The target is acyl carrier protein from Nostocales.

Target sequence: MLFWFNQSKKRDKFLQRPDMSDEEFLHGIQLSSEAARKTVKCCRTELSKSFRLSPEKLYPDDKFRDIISLPTPEWDMMDLLFPLEEALGIGIDEEQVPDWTGKTVTLGGWIVDFLSRPATTIAIKECGDN

Starting antibody Fv, its heavy chain (HC) and light chain (LC) each numbered sequentially: VH: DVKLQESGGGSVKLGGSLKLSCVVSGFTFGNYTMSWVRQTPEKRLELVAVIGMFGSRTYYPDNVKGRFTISRDNAENTLYLQMSSLKSEDTALYYCARNTLTSRSLDYWGQGTSVTVSS VL: DIQLTQSPASLAVSLGQRATISCRASQSVIYYRKNLLHWYQHKPGQPPKLLIKYASTLESGVPARFSGSGSGTDFTLNIHPVEEEDTATYYCQHYYNYPMTFGGGTKLEIK

Predicted complex (target, then binder):
């Protein structure tokens, strides 16, 4: 009974708050690049599909583990990473994936860390080079 | 250095029970899906169980479902396999393995622990 | 379940020659334009070792004499030139969906 009540409150925490646009999200993490826009949109879209949320209800300060611990059918990190590879037009290797289950890791923080990793920066630049 | 070490294997009679353990180090255990894979006497590799990062999502092939339970203790860096109602076809070398984040492959394996089921 | 059929079940190859191992999937294993098919080497007395992921990408530290090819349902592992240390059983594995499955294995011996 108490466990069920706590699971319902976790989902309601996301669903019962104001909408946040992708631009507001990007402002909150102080990024404006096209890669950042694609990453924010992809992460919010795919996590919402996987965990029955709405993209507009995912905020930069949300704990990543609070999202991915919600009840869902089979899911693993590749269900986020493969769409992200397609959205960015790059490959993503193990070294590019930040810690995502730590108690202090936020969705916004994870995105900033991912985009700042040298291998990711190089891959995005090579994709866009003339 | 990534290390996985299985233990708890041994000989057991038909219908018996056994609990395997796998202690891990060298990586953030809580970030990874983990698997048990066994090698049969015929040298075939078979998935036995998969467990998600928080321990709530599990998968079992039909031939072990209802008899085997995978679990994990992230604070103790330990993966478990509780085996019950053991059959002769469960005789195998049991490996724990780490699922990769990016390729759905098994990049690190332990040395294995042997389970023999006899009549 | 997706079945992986390996051939041959065993082969013996002279030092310096080419070993060719086949893996066929009962359905396509392509997910987001990647082949979720991987190859493992299992030497006696050692745990299995991941050699190749995504059909053709060598793991770090794997010698260049190993190569993988194929797409969709038909895949090949090549070893050229074969060396004595390559004596092992080789397995293909998919994880396109649950459950992951392995091929039956191919035992390589040096004659």

All structures and changes in binding described here are computed, not measured.

Does the HC F54D variant bind more tightly or more loosely than the starting design? Far more loosely, by prediction. HC F54, in CDR-H2, rests against target R65, I68, S69 and T101, whereas the aspartate cannot be placed reliably. Despite the nearby arginine, this patch seems to want nonpolar contact more than a negative charge.

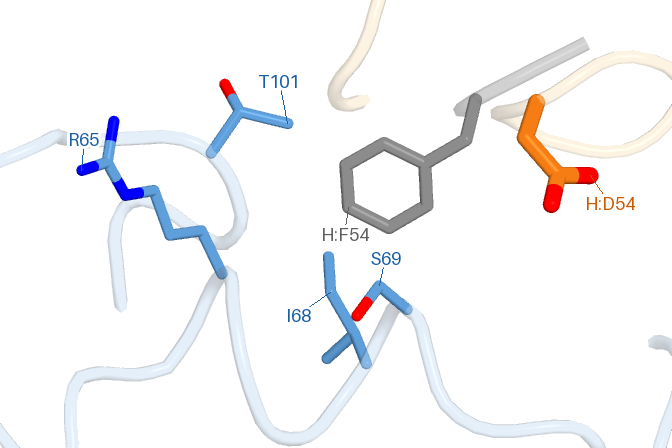
HC F54D, with the old side chain in gray, the new one in orange, and target R65, I68, S69 and T101 in blue. Throughout, dashed lines are the polar contacts of just the one model drawn; some don't hold up in repeat predictions, and the text doesn't count them.

Is the binder improved by HC T102D? It appears not; predicted binding worsens. HC T102, in CDR-H3, lies against target D93 and E94 and hydrogen-bonds to E94 through both side chain and backbone. The aspartate's position is uncertain, but repulsion from these acidic neighbors is a likely cost.

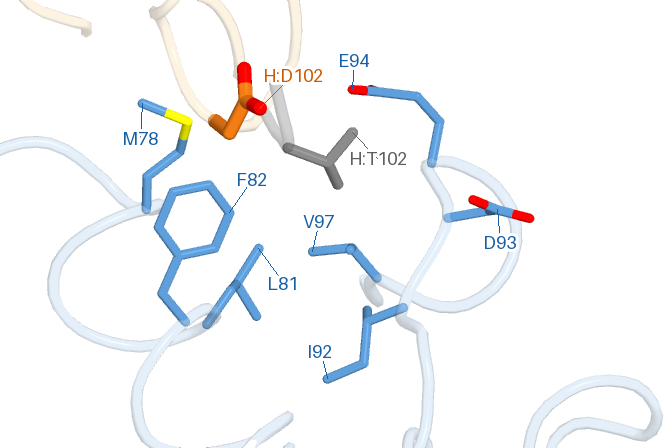
HC T102D, overlaid on the earlier design's pose, near target I92, D93, E94 and V97.

Is HC N99V beneficial, detrimental or neutral? Strongly beneficial in the model, and the variant becomes the best design so far. Neither residue at this CDR-H3 position keeps steady contact with the target. Nearby, however, HC T100 gains contact with target E94, and HC L101 with target M77, so valine may help indirectly by shaping the loop.

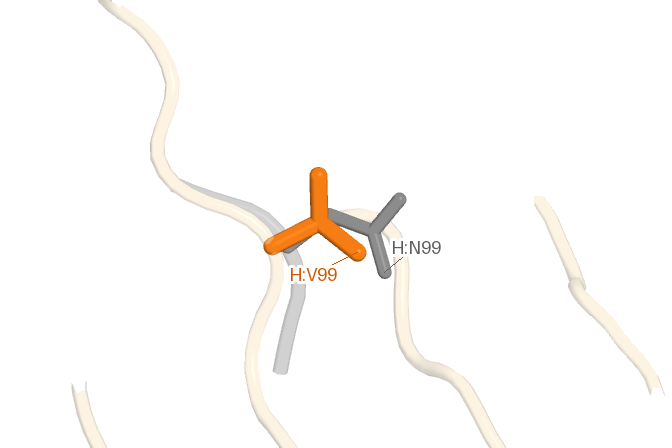
HC N99V, with no target residue close enough to be drawn.

Does LC Y31L improve recognition of the target? No, predicted recognition worsens. The CDR-L1 tyrosine sits against target M78 and F82 and hydrogen-bonds to D79. Leucine, shorter and without a hydroxyl, loses that bond and only grazes M78 and F82, while LC Y32 loses contact with target E86. Both reach and polarity probably matter here.

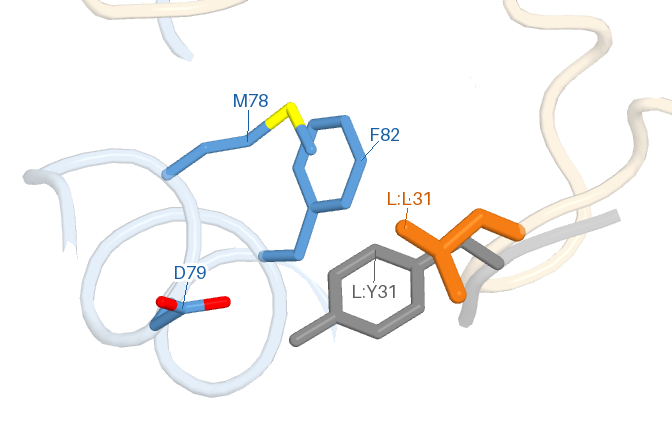
LC Y31L beside target M78, D79 and F82.

Does LC Y32D tend to improve binding or spoil it? It is predicted to spoil it badly. This CDR-L1 tyrosine covers target F82, P83 and E86 on a helix, and the aspartate finds no well-defined position. Removing the ring and bringing a negative charge toward E86 could both contribute.

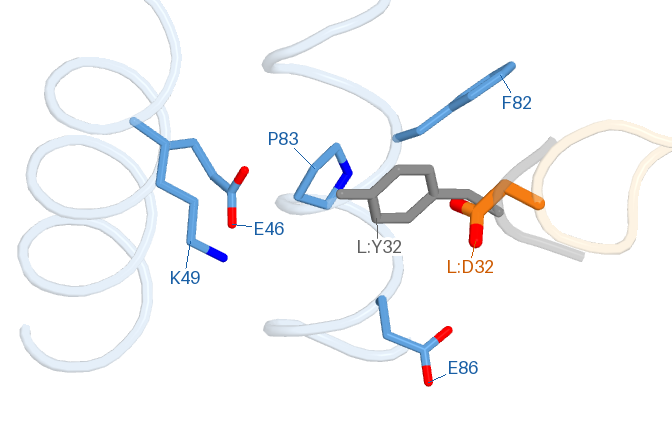
LC Y32D with target E46, K49, F82, P83 and E86.

Is the LC Y32W variant worth synthesizing for tighter binding? Probably not; modelled binding looks unchanged, and tyrosine stays. Tryptophan meets the same target residues, F82, P83 and E86, suggesting that this surface accepts a larger ring without rewarding it.

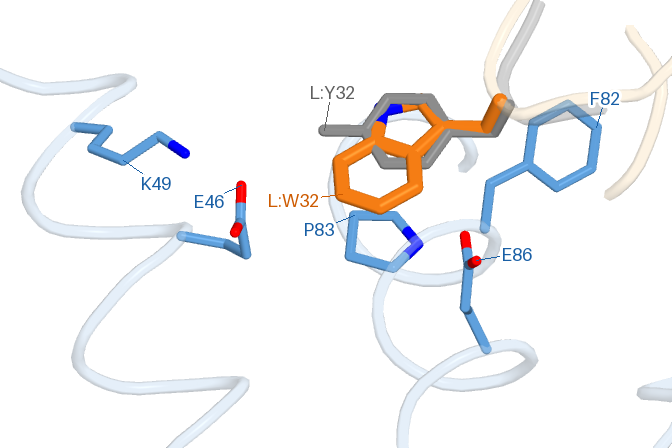
LC Y32W with target E46, K49, F82, P83 and E86.

Does the HC M53P variant bind more tightly or more loosely than the best design so far? More tightly, by prediction, and it is carried forward. Both methionine and proline lean on target W100 from CDR-H2. HC F54 loses contact with target S69, and HC L101 its packing with target E94, so the contacts do not explain the gain. Proline may stiffen the loop in a useful shape.

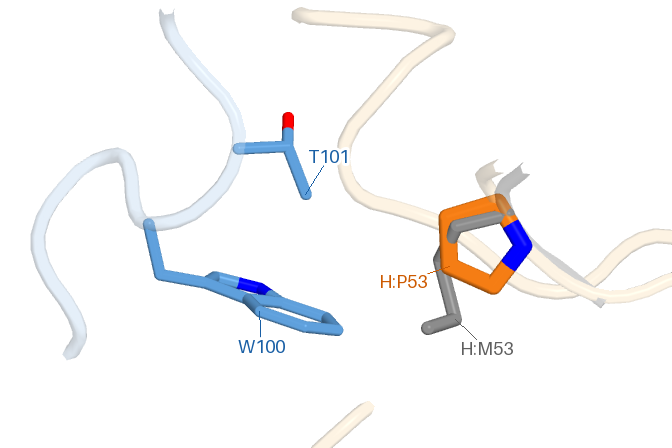
HC M53P beside target W100 and T101.

Is the binder improved by HC P53R together with LC Y98V? It appears not; predicted binding worsens greatly. Arginine still touches target W100, but valine in CDR-L3 gives up the tyrosine's contact with target E74. HC T102 also parts from target D93, and HC R104 loses its salt bridge to target D79. The damage cannot be assigned to either substitution alone.

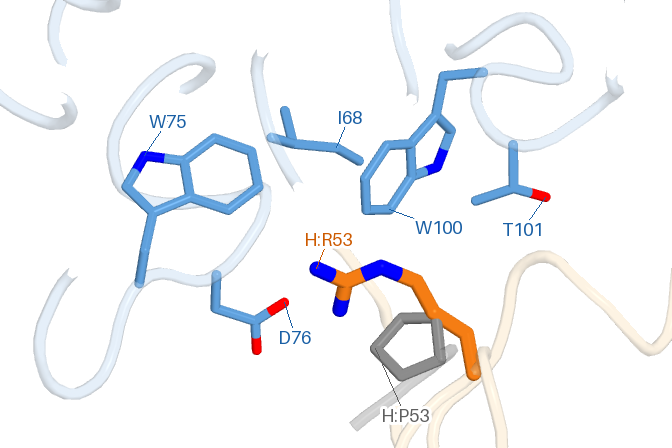
HC P53R among target I68, W75, D76, W100 and T101.

Which label fits HC L101F: beneficial, detrimental or neutral? Detrimental, as computed. The CDR-H3 leucine nestles against target M77, V97 and W100, with backbone hydrogen bonds to M78 and E94. Phenylalanine keeps those bonds and trades packing with M77 for L81 and E94, but HC N31 loses its hydrogen bonds to target D99, W100 and T101. The extra bulk may disturb the fit of CDR-H1.

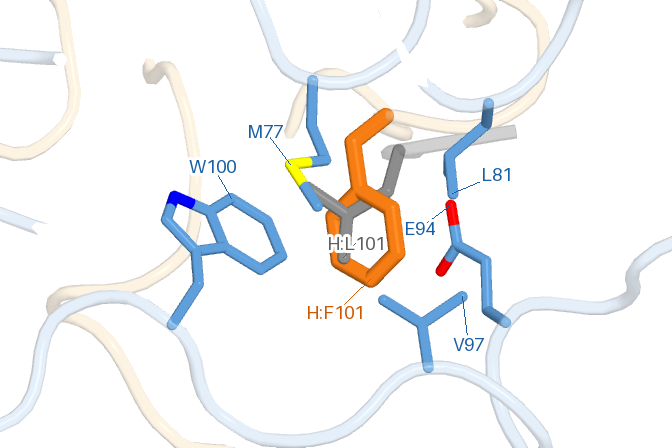
HC L101F among target M77, L81, E94, V97 and W100.

Does LC Y32D improve recognition now that HC M53P is in place? No, predicted recognition is again far worse. Where tyrosine spans target F82, P83 and E86, aspartate reaches only F82. A small acid seems a poor match for this partly nonpolar, partly acidic surface.

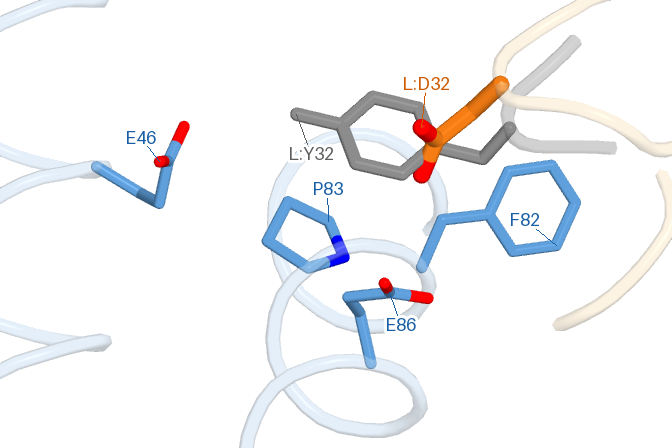
LC Y32D with target E46, F82, P83 and E86.

Does pairing HC F54L with LC Y95G tend to improve binding or spoil it? It is predicted to improve it, and both substitutions are kept. Leucine preserves the phenylalanine's contacts with target R65, I68 and T101. In CDR-L3, glycine brushes target M78, where tyrosine has no lasting contact.

Elsewhere, LC Y98 shifts from target E74 to D76, forming a hydrogen bond, and HC L101 regains packing with target E94. Against that, HC R104 loses its salt bridge to target D79, and LC L36 its contact with target M78. Removing bulk may let the loops resettle, though neither substitution can be credited separately.

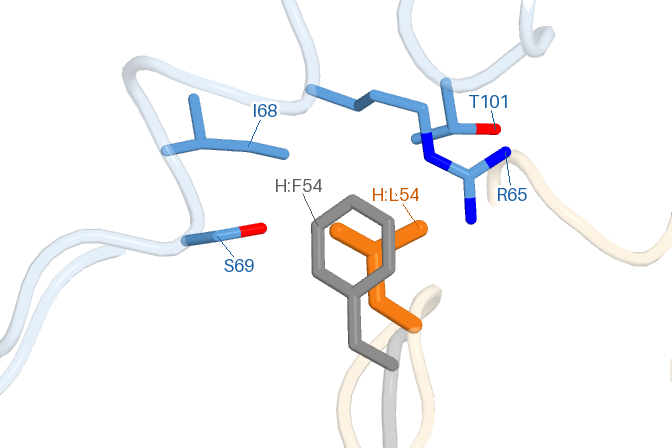
HC F54L beside target R65, I68, S69 and T101.

Is HC T33P worth making if the goal is tighter binding? Probably not; computed binding is about the same, so it is not adopted. The CDR-H1 threonine only skims target D76, and proline makes no consistent contact. HC Y59 gains contact with target E74, perhaps offsetting contacts lost by HC L101 and LC Y98.

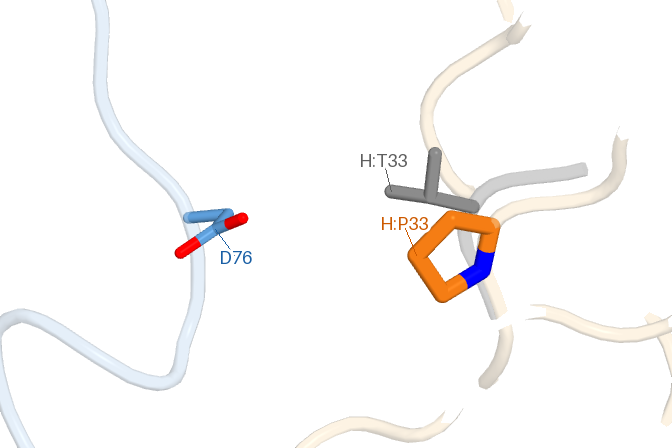
HC T33P near target D76.

Does the variant with HC L54Y and HC S103V bind more tightly or more loosely than the best design so far? Much more loosely, in the prediction. Tyrosine keeps the leucine's contacts with target R65, I68 and T101, while valine in CDR-H3 exchanges serine's faint touch on target M78 for packing against F82. HC L101 loses its packing with target E94. These changes hardly explain so large a drop, and either substitution could be responsible.

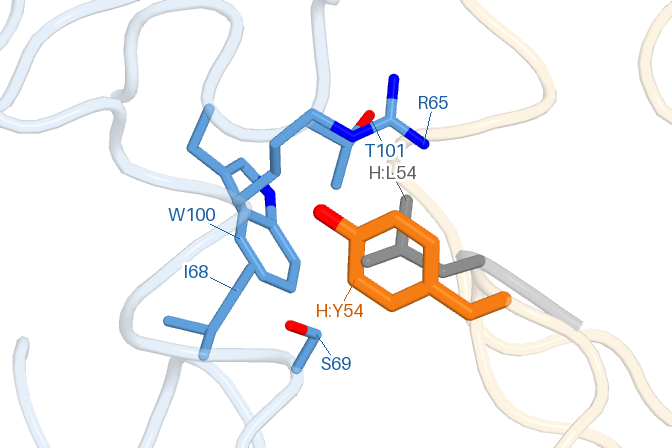
HC L54Y beside target R65, I68, S69, W100 and T101.

Is the binder improved by LC Y54F? It appears not; predicted binding holds level, and tyrosine is retained. Without its hydroxyl, this CDR-L2 ring goes from grazing target F82 to resting against it. LC Y98 gains contact with target E74 while HC L101 loses packing with target E94, so the changes may cancel.

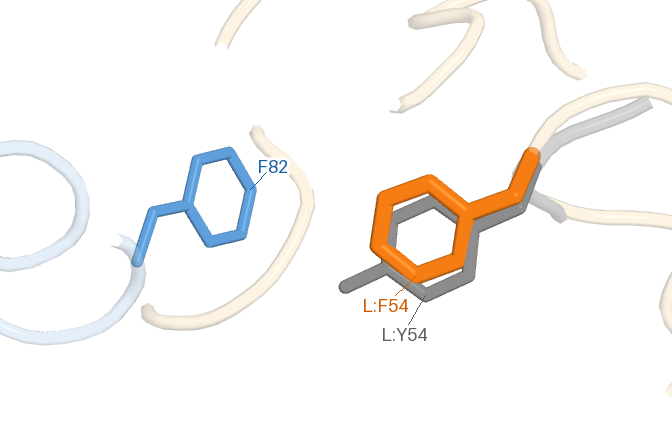
LC Y54F beside target F82.

Is HC L101W beneficial, detrimental or neutral? Severely detrimental in the model. Tryptophan adds contacts with target M77 and L81 but loses the leucine's backbone hydrogen bond to E94. HC N31 loses its contact with target D99 and its hydrogen bonds to W100. Gains elsewhere, including a salt bridge from HC R104 to target D79, do not compensate. As with phenylalanine, a large ring here seems to unseat CDR-H1.

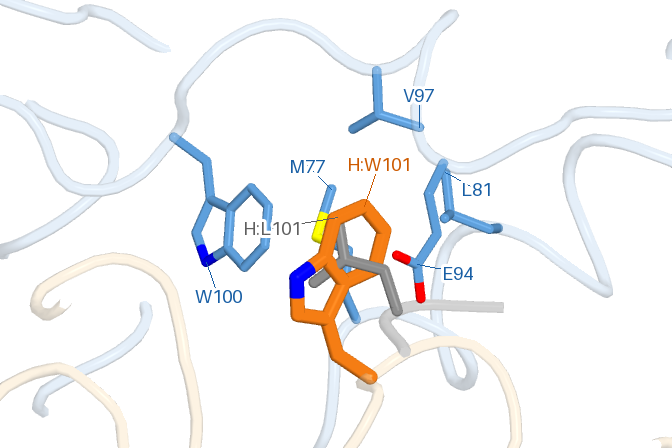
HC L101W among target M77, L81, E94, V97 and W100.

Does HC G30S confer better recognition of the target? No; predicted recognition is essentially unaffected, and glycine stays. Serine keeps this CDR-H1 position's backbone hydrogen bond to target T101 and adds one through its side chain. The new bond may merely replace one to water.

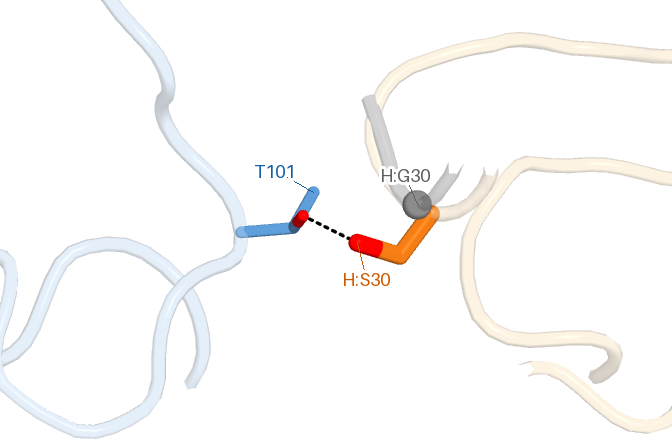
HC G30S beside target T101.

Is the LC Y32F variant worth synthesizing for tighter binding? Probably not; binding is expected to stay about the same, and the substitution is not kept. Phenylalanine covers target F82, P83 and E86 as tyrosine does, which suggests that the ring matters here and the hydroxyl is dispensable.

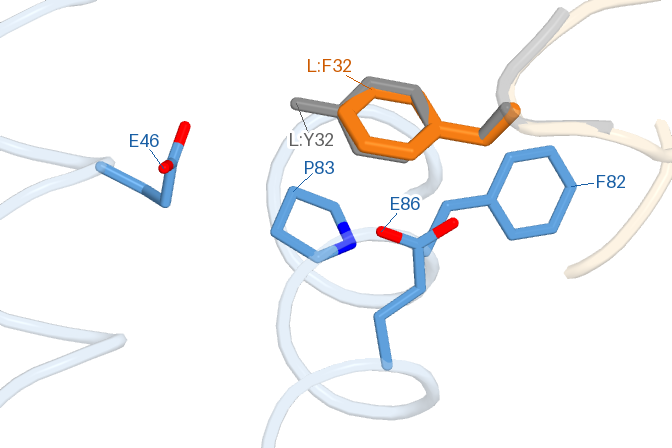
LC Y32F with target E46, F82, P83 and E86.

Which design comes out best overall? The one carrying HC M53P, HC F54L, HC N99V and LC Y95G. It is predicted to bind far better than the starting design, and its interface is modelled with confidence.

Its sequence: VH: DVKLQESGGGSVKLGGSLKLSCVVSGFTFGNYTMSWVRQTPEKRLELVAVIGPLGSRTYYPDNVKGRFTISRDNAENTLYLQMSSLKSEDTALYYCARVTLTSRSLDYWGQGTSVTVSS VL: DIQLTQSPASLAVSLGQRATISCRASQSVIYYRKNLLHWYQHKPGQPPKLLIKYASTLESGVPARFSGSGSGTDFTLNIHPVEEEDTATYYCQHGYNYPMTFGGGTKLEIK

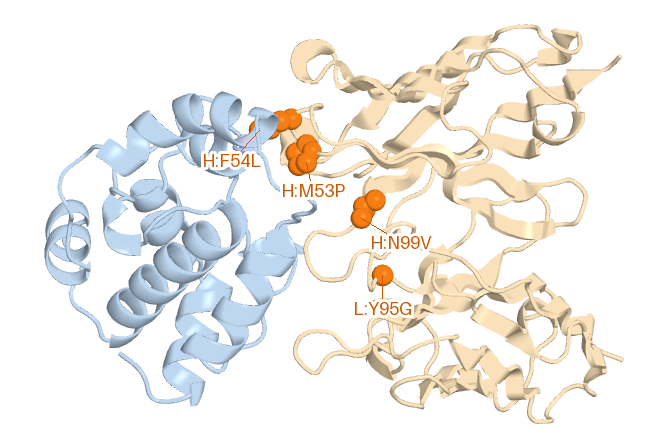
The whole final complex, with the target in pale blue, the binder in pale orange, and side chains that differ from the start as orange spheres.

What does this target want from a binder? The predictions favor a CDR-H3 with a medium-sized hydrophobic residue, HC L101, against target V97 and W100, a neutral hydrogen-bonding HC T102 at target E94, and a positive HC R104 at target D76. HC N31 supplies hydrogen bonds to target W100 and T101. Around target F82, they favor tyrosine at LC 31, which also reaches target D79, and an aromatic ring at LC 32, where tyrosine, phenylalanine and tryptophan do about equally well. LC K34 pairs with target E85.

They also favor valine at HC 99 and proline at HC 53, probably for loop shape, and leucine at HC 54 combined with glycine at LC 95. They argue against aspartate at HC 54, HC 102 or LC 32, and against large rings at HC 101, whose added contacts come with lost hydrogen bonds elsewhere.